The target was a PqqD family protein from Nocardioides.

Target sequence: MSWETGVIQRQPGVVEAPFDEVLVVLNEDLDYLGLDEVGQRIWEILDEPRTLDAVVGTLLDEYDVERADCERDVTAFLDALAEHKLVARA

Starting antibody Fv, with heavy (HC) and light (LC) chains each numbered sequentially: VH: EVQLVQSGAEVKKPGESLRISCKGSGYIFTDFAIEWVRQMPGKGLEWMGDIIPYNSKTNYSPSFQGHVTISADKSISTAYLQWSSLKASDTAMYYCARGLEGIPGSFAYWGQGTLVTVSS VL: DIVMTQTPLSLPVTPGEPASISCKSSQSLTLAPGGLPYLTWYLQKPGQSPQLLIYWASYRASGVPDRFSGSGSGTDFTLKISRVEAEDVGVYYCQNPRRKSITFGQGTKLEIK

Predicted complex (target, then binder):
């Protein structure tokens, strides 16, 4: 899925379940994804609708990574969230 | 404490119908899927399908789609597995299970199993 | 379907010795960076229902002794028992726990020799 246009937004009805050092996000059909530290940070950034550039820009300010690598990893993460109906492009 | 209590063992003949049950207690029944797992004699575990009691949505393994029906009655916190026409190859132990809170697919709670024997 | 392949299928072990079980999936169970691997381990002791040991590849379920550890990512996962005890006898199953596509490995029968 292309995230370069539009706004990334959490789906309505998504529930968070903290579990030790992991956060799990679930939809109403119990599709679920466990998030490590970086995944949790991306999820936090999406507490408001954001463009891909805004998400990547925030992470580049917080982590010592190259933009191309960050964009690739964020895109793959967003694809996984969308596959589980946890986010959408608005 | 979370408990899943299954109906008792069944001895049936080919062609007969059967419904077995799994009653959940100690938790909010509608918040969690109930999973069904088959174990044929001397064999491994096979996921059959599940139901989300809140909205009655079911998912079936392709191997079991059309062969069994999964249902639930949330008013009595009970899920069901049923056959309209049993075959000898349905002889197996059948488990219900429920996932961890937050990890629906990792089955932390299991019923005691229901042995179904189908023989002529 | 995601095929889960366990090796070995039979594992005789001397008490007090370590044991190791491999589980390989036909597709990656780590969907993306930032996501945890979808891999669960169970033990089924003789005559009992299965019991949860490990979830997210490496997290021990409540009450599971420290001698059990899980590791791996992608398609390759391992369950280790640092010192096997008599109560560890049974069949170990790995599982792809993804909703709607759950599959189990064939099982590894651990026996005291």
């Amino acid at each position: 899925m292309s995230w370069e246009t539009g706004v990334i937004q959490r789906q309505p009805g998504v529930v968070e379940a903290p579990f030790d050092e992991v956060l799990v996000v679930l939809n109403e059909d119990l599709d679920y994804l466990g998030l490590d530290e970086v995944g949790q940070r991306i999820w936090e950034i999406l507490d408001e609708p954001r463009t891909l550039d805004a998400v990547v820009g925030t992470l580049l300010d917080e982590y010592d990574v190259e933009r191309a690598d960050c964009e690739r990893d964020v895109t793959a993460f967003l694809d996984a969230l969308a596959e589980h109906k946890l986010v959408a492009r608005a | 404490e979370v408990q899943l209590v299954q109906s008792g063992a069944e001895v049936k003949k080919p062609g007969e119908s059967l419904r077995i049950s799994c009653k959940g207690s100690g938790y909010i029944f509608t918040d969690f899927a109930i999973e069904w797992v088959r174990q044929m004699p001397g064999k491994g575990l096979e996921w059959m399908g599940d139901i989300i009691p809140y909205n009655s949505k079911t998912n079936y393994s392709p191997s079991f789609q059309g062969h069994v029906t999964i249902s639930a009655d949330k008013s009595i916190s009970t899920a069901y597995l049923q056959w309209s026409s049993l075959k000898a190859s349905d002889t197996a132990m059948y488990y219900c299970a429920r996932g961890l809170e937050g990890i629906p697919g990792s089955f932390a709670y299991w019923g005691q199993g229901t042995l179904v024997t189908v023989s002529s | 379907d995601i095929v889960m392949t366990q090796t070995p299928l039979s594992l005789p072990v001397t008490p007090g010795e370590p044991a190791s079980i491999s589980c390989k999936s036909s597709q990656s169970l780590t969907l993306a960076p930032g996501g945890l691997p979808y891999l669960t381990w169970y033990l089924q002791k003789p005559g009992q229902s299965p019991q949860l040991l490990i979830y997210w590849a490496s997290y021990r379920a409540s009450g599971v002794p420290d001698r059990f550890s899980g590791s791996g990512s992608g398609t390759d996962f391992t369950l280790k028992i640092s010192r096997v005890e008599a109560e560890d006898v049974g069949v170990y199953y790995c599982q792809n726990p993804r909703r709607k596509s759950i599959t189990f490995g064939q099982g590894t029968k651990l026996e005291i020799k």

All structures and outcomes described here were computed rather than measured, and remain plausible but untested predictions.

The first candidate carried LC Y38F, in CDR-L1, and computed binding went up relative to the starting design. The tyrosine had rested against target Y32 and L33 while hydrogen bonding to target H84 and the backbone of Y32. Phenylalanine gave up the hydrogen bonds but kept the packing, which suggests that the hydroxyl had not repaid the cost of shedding water. This candidate became the baseline for further mutations.

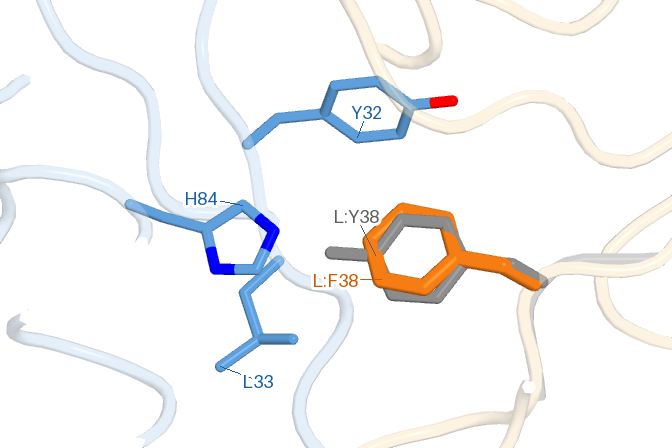
LC Y38F, with the old side chain in gray, the new one in orange, and target Y32, L33 and H84 in blue. The close-ups each come from a single predicted structure, whose polar contacts are dashed; only those that persist from model to model count as bonds in the text.

LC P33A, in the same loop, left computed binding about level. Proline had leaned on target D73, whereas alanine only grazed target D73 and F77. Neither that packing nor the rigidity of the ring seemed essential, but with no gain the baseline kept proline.

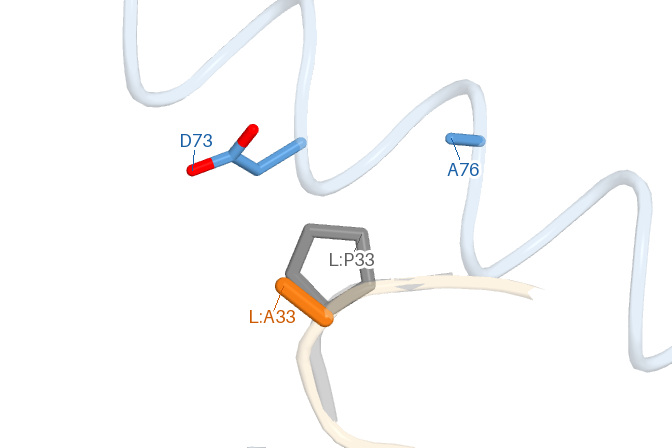
LC P33A beside target D73 and A76.

With LC W56S, in CDR-L2, computed binding went down sharply. Tryptophan had covered target Y32 and G34, on a strand where the glycine leaves room for a broad, flat ring. The serine variant could not be placed reliably on the target, so its contacts were unknown, although loss of the aromatic surface was a likely cause. Tryptophan was retained.

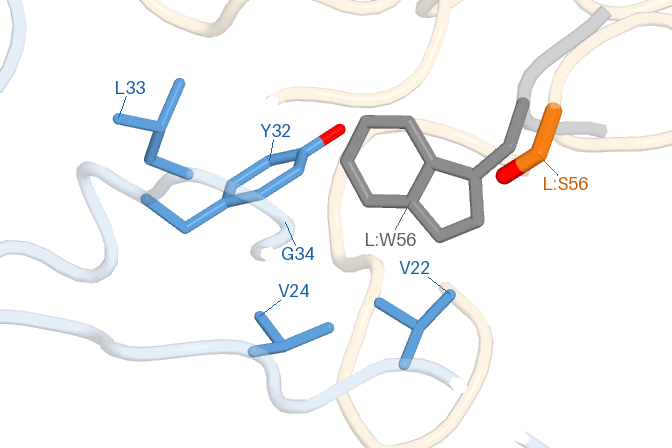
LC W56S with target V22, V24, Y32, L33 and G34.

The next candidate combined HC G102W, in CDR-H3, with the framework mutation LC Y55A, and computed binding rose. The glycine had only skimmed target A17, V24 and L26. The new tryptophan lay against target F19, previously contacted by LC Y55, while the alanine made no lasting contact. Elsewhere, LC W56 gained target L33, but HC I103 lost its packing with target F19, HC P104 with target L30, and LC R99 with target Y32. Aromatic cover of target F19 thus passed from one chain to the other. Neither mutation could be credited alone, and both entered the baseline.

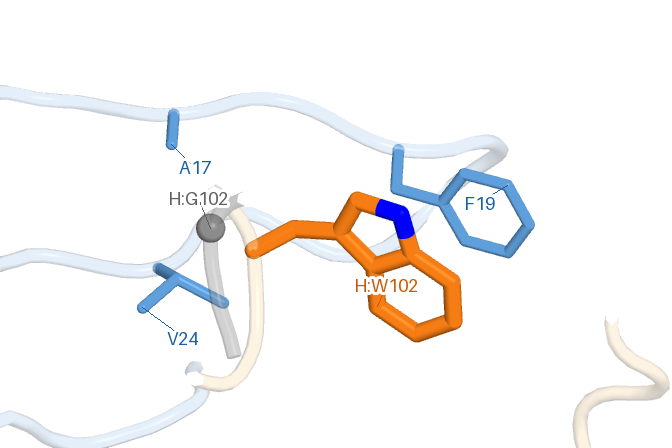
HC G102W near target A17, F19 and V24.

LC R99S, in CDR-L3, made little difference to computed binding. Arginine had hydrogen bonded to the backbone of target D29 and lain along target L30 and D31. Serine instead bonded to the backbone of target L30 and touched target Y32, apparently an even exchange. The baseline was unchanged.

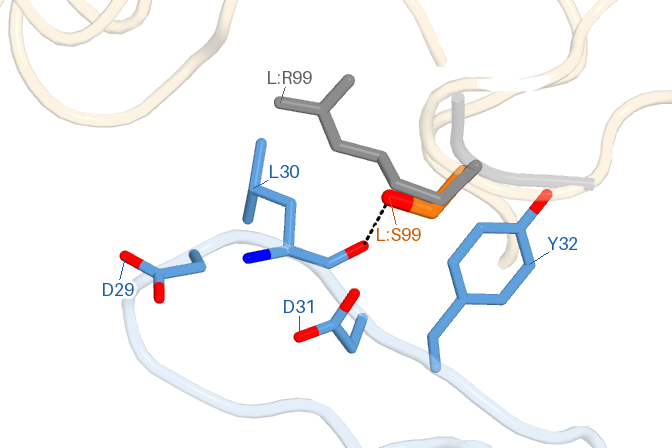
LC R99S alongside target D29, L30, D31 and Y32.

For LC G35V, in CDR-L1, computed binding went up. Glycine had made only glancing contact with target G34, D36 and F77, whereas valine settled against target L33 and F77. Its branched, nonpolar side chain probably covered a hydrophobic patch that glycine had left open. CDR-H3 contacts also shifted: HC W102 moved from target F19 to A17, HC I103 regained target F19, and HC P104 regained target L30. The mutation was carried forward.

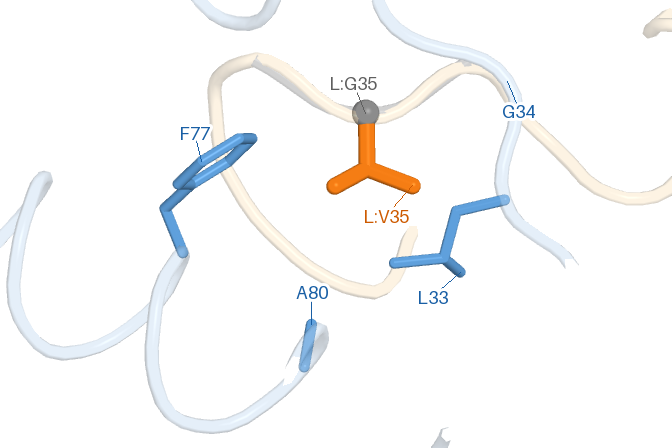
LC G35V among target L33, G34, F77 and A80.

The neighboring mutation LC L36I left computed binding essentially unchanged and was not adopted. Like leucine, isoleucine contacted target V22, G34 and D36 and formed a backbone-to-backbone hydrogen bond with target G34. It also reached target L35, and HC W102 picked up target V15, but these additions brought no evident benefit.

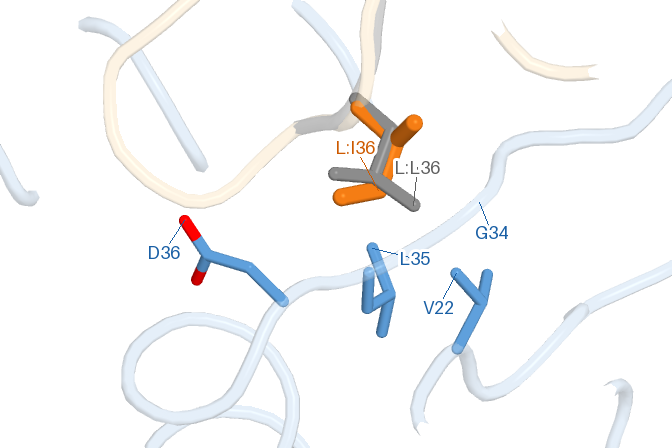
LC L36I with target V22, G34, L35 and D36.

When LC G34V and LC F38W were introduced together in CDR-L1, computed binding went down. Valine preserved the glycine's backbone hydrogen bond with target D36 and added packing against target D36, V38, G39 and F77. Tryptophan kept the phenylalanine's contacts with target Y32 and L33 and extended to target H84, while LC W56 lost target L33. The added bulk may have crowded this region, though the effects of the two mutations could not be separated. Both were discarded.

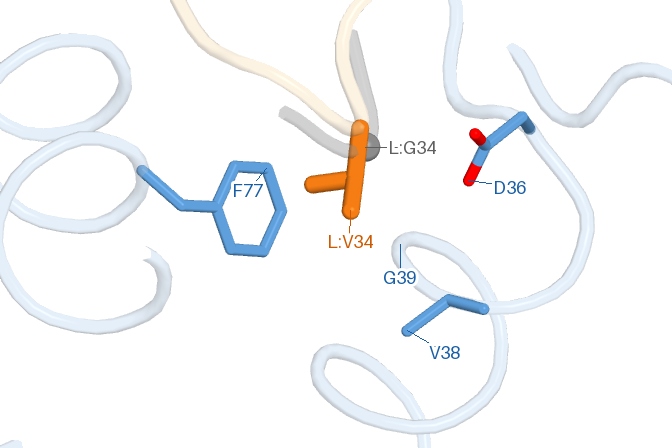
LC G34V beside target D36, V38, G39 and F77.

HC A33Q, in CDR-H1, produced no clear change in computed binding. Glutamine pressed against target L30, which alanine had scarcely reached. However, HC P104 lost that same residue, HC I52 lost target D29, and the salt bridge from LC K100 to target D31 disappeared. The gain and losses may have canceled, and alanine stayed.

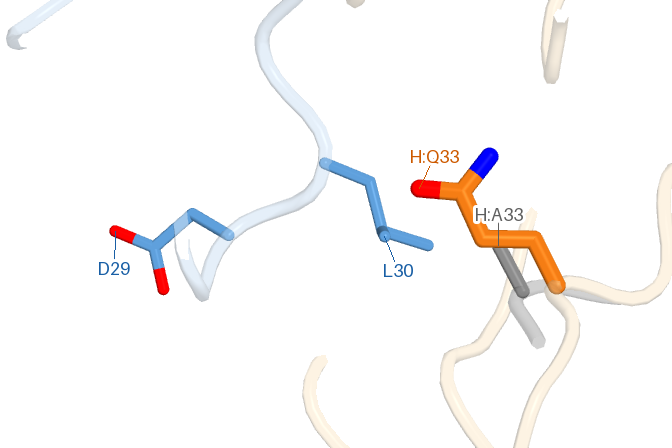
HC A33Q near target D29 and L30.

With LC P97D, in CDR-L3, computed binding held steady. Proline had hydrogen bonded to target Y32 through its backbone, and aspartate also bonded to that residue. LC L31 and A32 gained target A80 and F77, respectively, while packing was lost between LC W56 and target L33, LC Y59 and target D20, and LC R99 and target Y32. Contacts seemed merely redistributed, and the mutation was not kept.

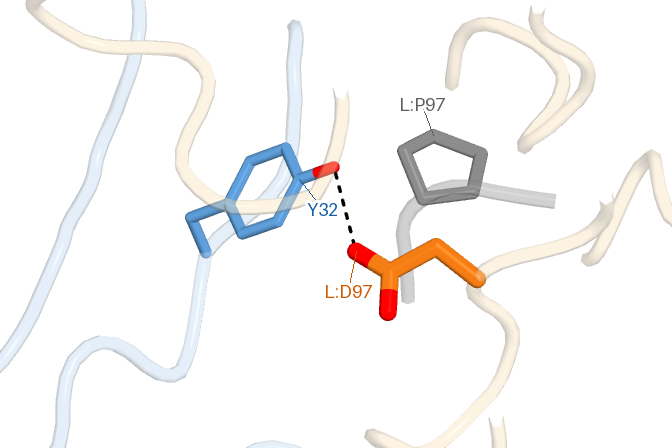
LC P97D and target Y32.

The candidate bearing HC N55F, in CDR-H2, roughly matched the baseline in computed binding and was set aside. Asparagine had brushed target D29, and phenylalanine only brushed target E28. This acidic edge of the site presumably offered an aromatic ring little to bury against.

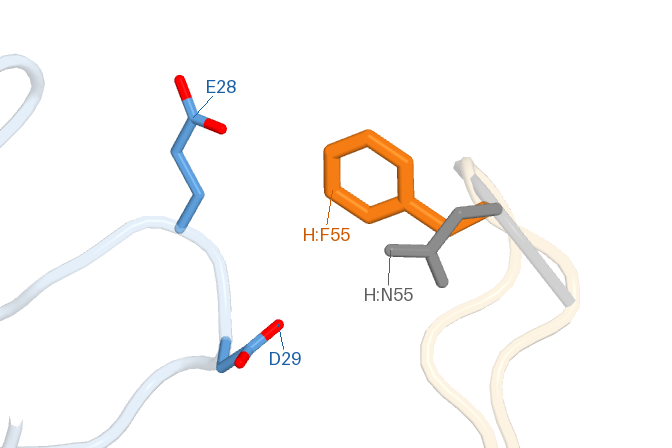
HC N55F next to target E28 and D29.

After LC K100G, in CDR-L3, computed binding was much the same. Lysine had formed a salt bridge with target D31 but also sat near the positive charge of target K85, so its removal may have sacrificed an attraction while relieving a repulsion. Glycine had no persistent contact. Meanwhile, HC K57 approached target K85, HC W102 gained target V15, and LC R99 lost target Y32. The baseline kept lysine.

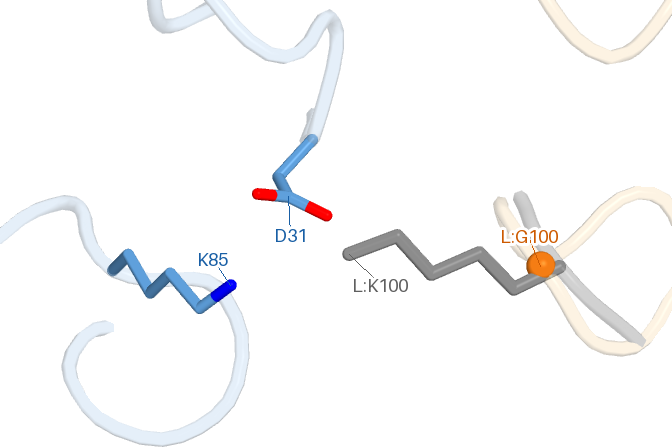
LC K100G with target D31 and K85.

LC L36P, in CDR-L1, sent computed binding steeply down and was rejected. Proline maintained leucine's packing against target V22, G34 and D36 and added target L35, but the backbone hydrogen bond with target G34 vanished. Proline lacks an amide hydrogen and restricts backbone shape. Because isoleucine had made the same packing contacts, kept the bond and been tolerated, disrupted backbone pairing was the likeliest explanation.

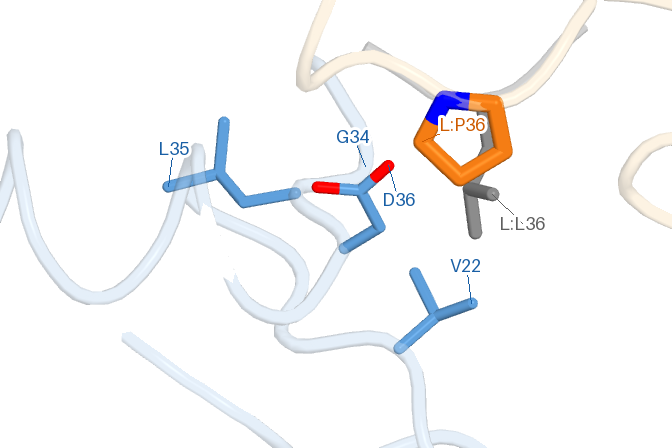
LC L36P alongside target V22, G34, L35 and D36.

HC I103V, in CDR-H3, had no appreciable effect on computed binding. Isoleucine had spanned target F19 and Y32, whereas the shorter valine reached only Y32. LC W56 also lost target F19, and LC Y59 lost target D20, but HC W102 moved onto target F19 and may have compensated. Isoleucine remained in the baseline.

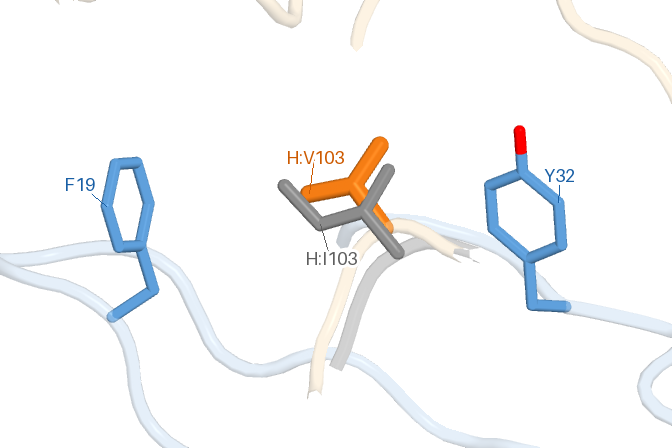
HC I103V near target F19 and Y32.

Pairing LC F38N, in CDR-L1, with LC Y59S, in CDR-L2, caused a large drop in computed binding. Asparagine still touched target Y32 and hydrogen bonded to it, but lost the phenylalanine's contact with target L33. Tyrosine had stretched across target F19, D20, E21 and V22, while serine only grazed F19 and D20. Replacing aromatic rings with small polar groups probably removed too much packing, although each mutation's share was unresolved. Neither was retained.

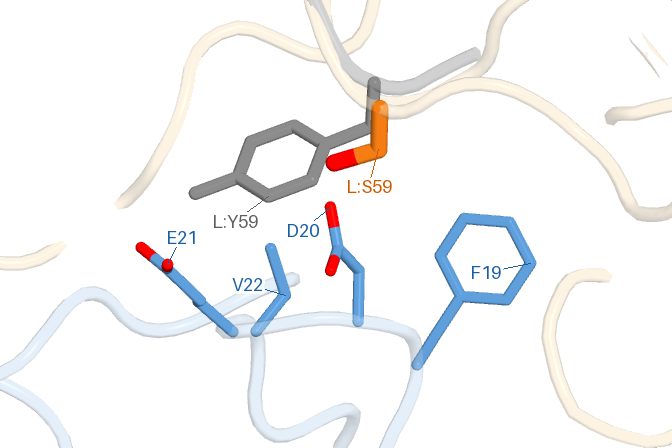
LC Y59S with target F19, D20, E21 and V22.

LC Y59H, made alone, left computed binding about where it was, and the baseline stood. Of the tyrosine's contacts, histidine kept only target V22. Broad coverage from this position therefore looked dispensable, hinting that the preceding drop owed more to LC F38N or to the lost contact with target V22.

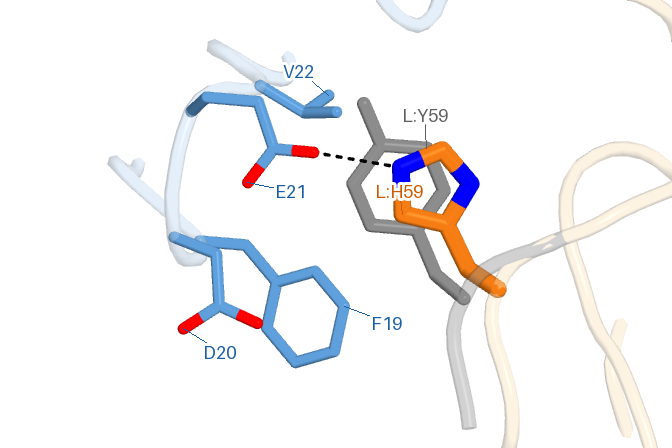
LC Y59H beside target F19, D20, E21 and V22.

With LC G34N, in CDR-L1, computed binding showed no real movement, and glycine was kept. Asparagine preserved the backbone pairing with target D36, added hydrogen bonding to it, and lay against target D36, V38 and F77. The contacts did not explain the absence of a gain, but a side chain was evidently tolerated here.

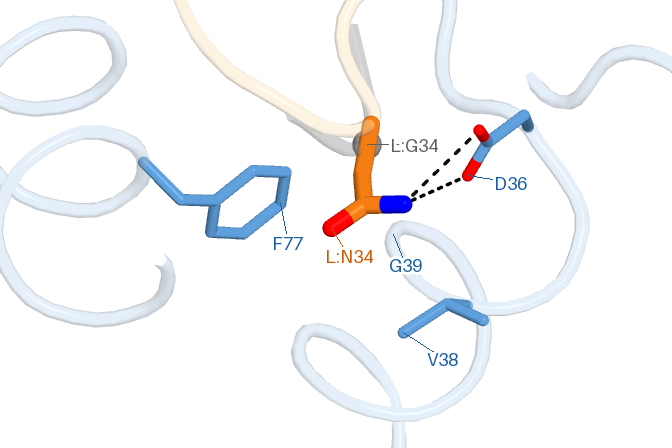
LC G34N among target D36, V38, G39 and F77.

The best design overall combined HC G102W with LC G35V, Y38F and Y55A. Its computed binding was far above that of the starting design, and its interface was predicted with confidence.

Final sequence: VH: EVQLVQSGAEVKKPGESLRISCKGSGYIFTDFAIEWVRQMPGKGLEWMGDIIPYNSKTNYSPSFQGHVTISADKSISTAYLQWSSLKASDTAMYYCARGLEWIPGSFAYWGQGTLVTVSS VL: DIVMTQTPLSLPVTPGEPASISCKSSQSLTLAPGVLPFLTWYLQKPGQSPQLLIAWASYRASGVPDRFSGSGSGTDFTLKISRVEAEDVGVYYCQNPRRKSITFGQGTKLEIK

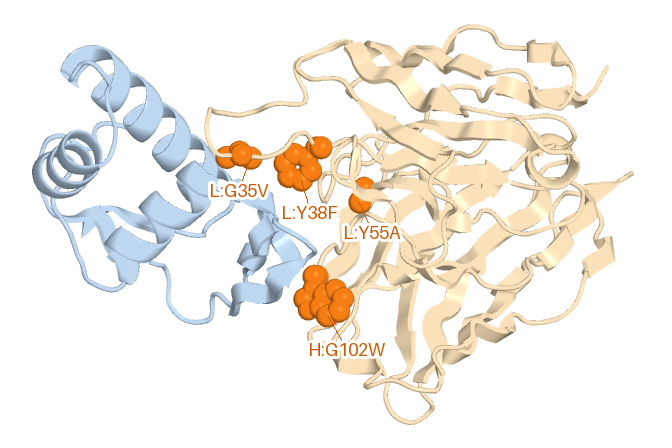
The final complex, with the target in pale blue, the binder in pale orange, and side chains that differ from the start as orange spheres.

Taken together, the predictions favored a binder that covered the target strand from Y32 to G34 with nonpolar side chains and paired with its backbone. This meant a large aromatic at LC 56, phenylalanine over tyrosine at LC 38, and a compact hydrophobic residue such as valine at LC 35, against target L33 and F77. Leucine or isoleucine suited LC 36, preserving the backbone bond to target G34 beside that from LC 34 to target D36. Near target A17 and F19, tryptophan at HC 102 was favored together with alanine at LC 55, while either tyrosine or histidine at LC 59 served against target V22. Mutations around the charged target residues D29, D31 and D73 made little difference. The predictions argued against proline at LC 36, serine at LC 56, small polar residues at LC 38 and 59 together, and added bulk at LC 34 and 38 together.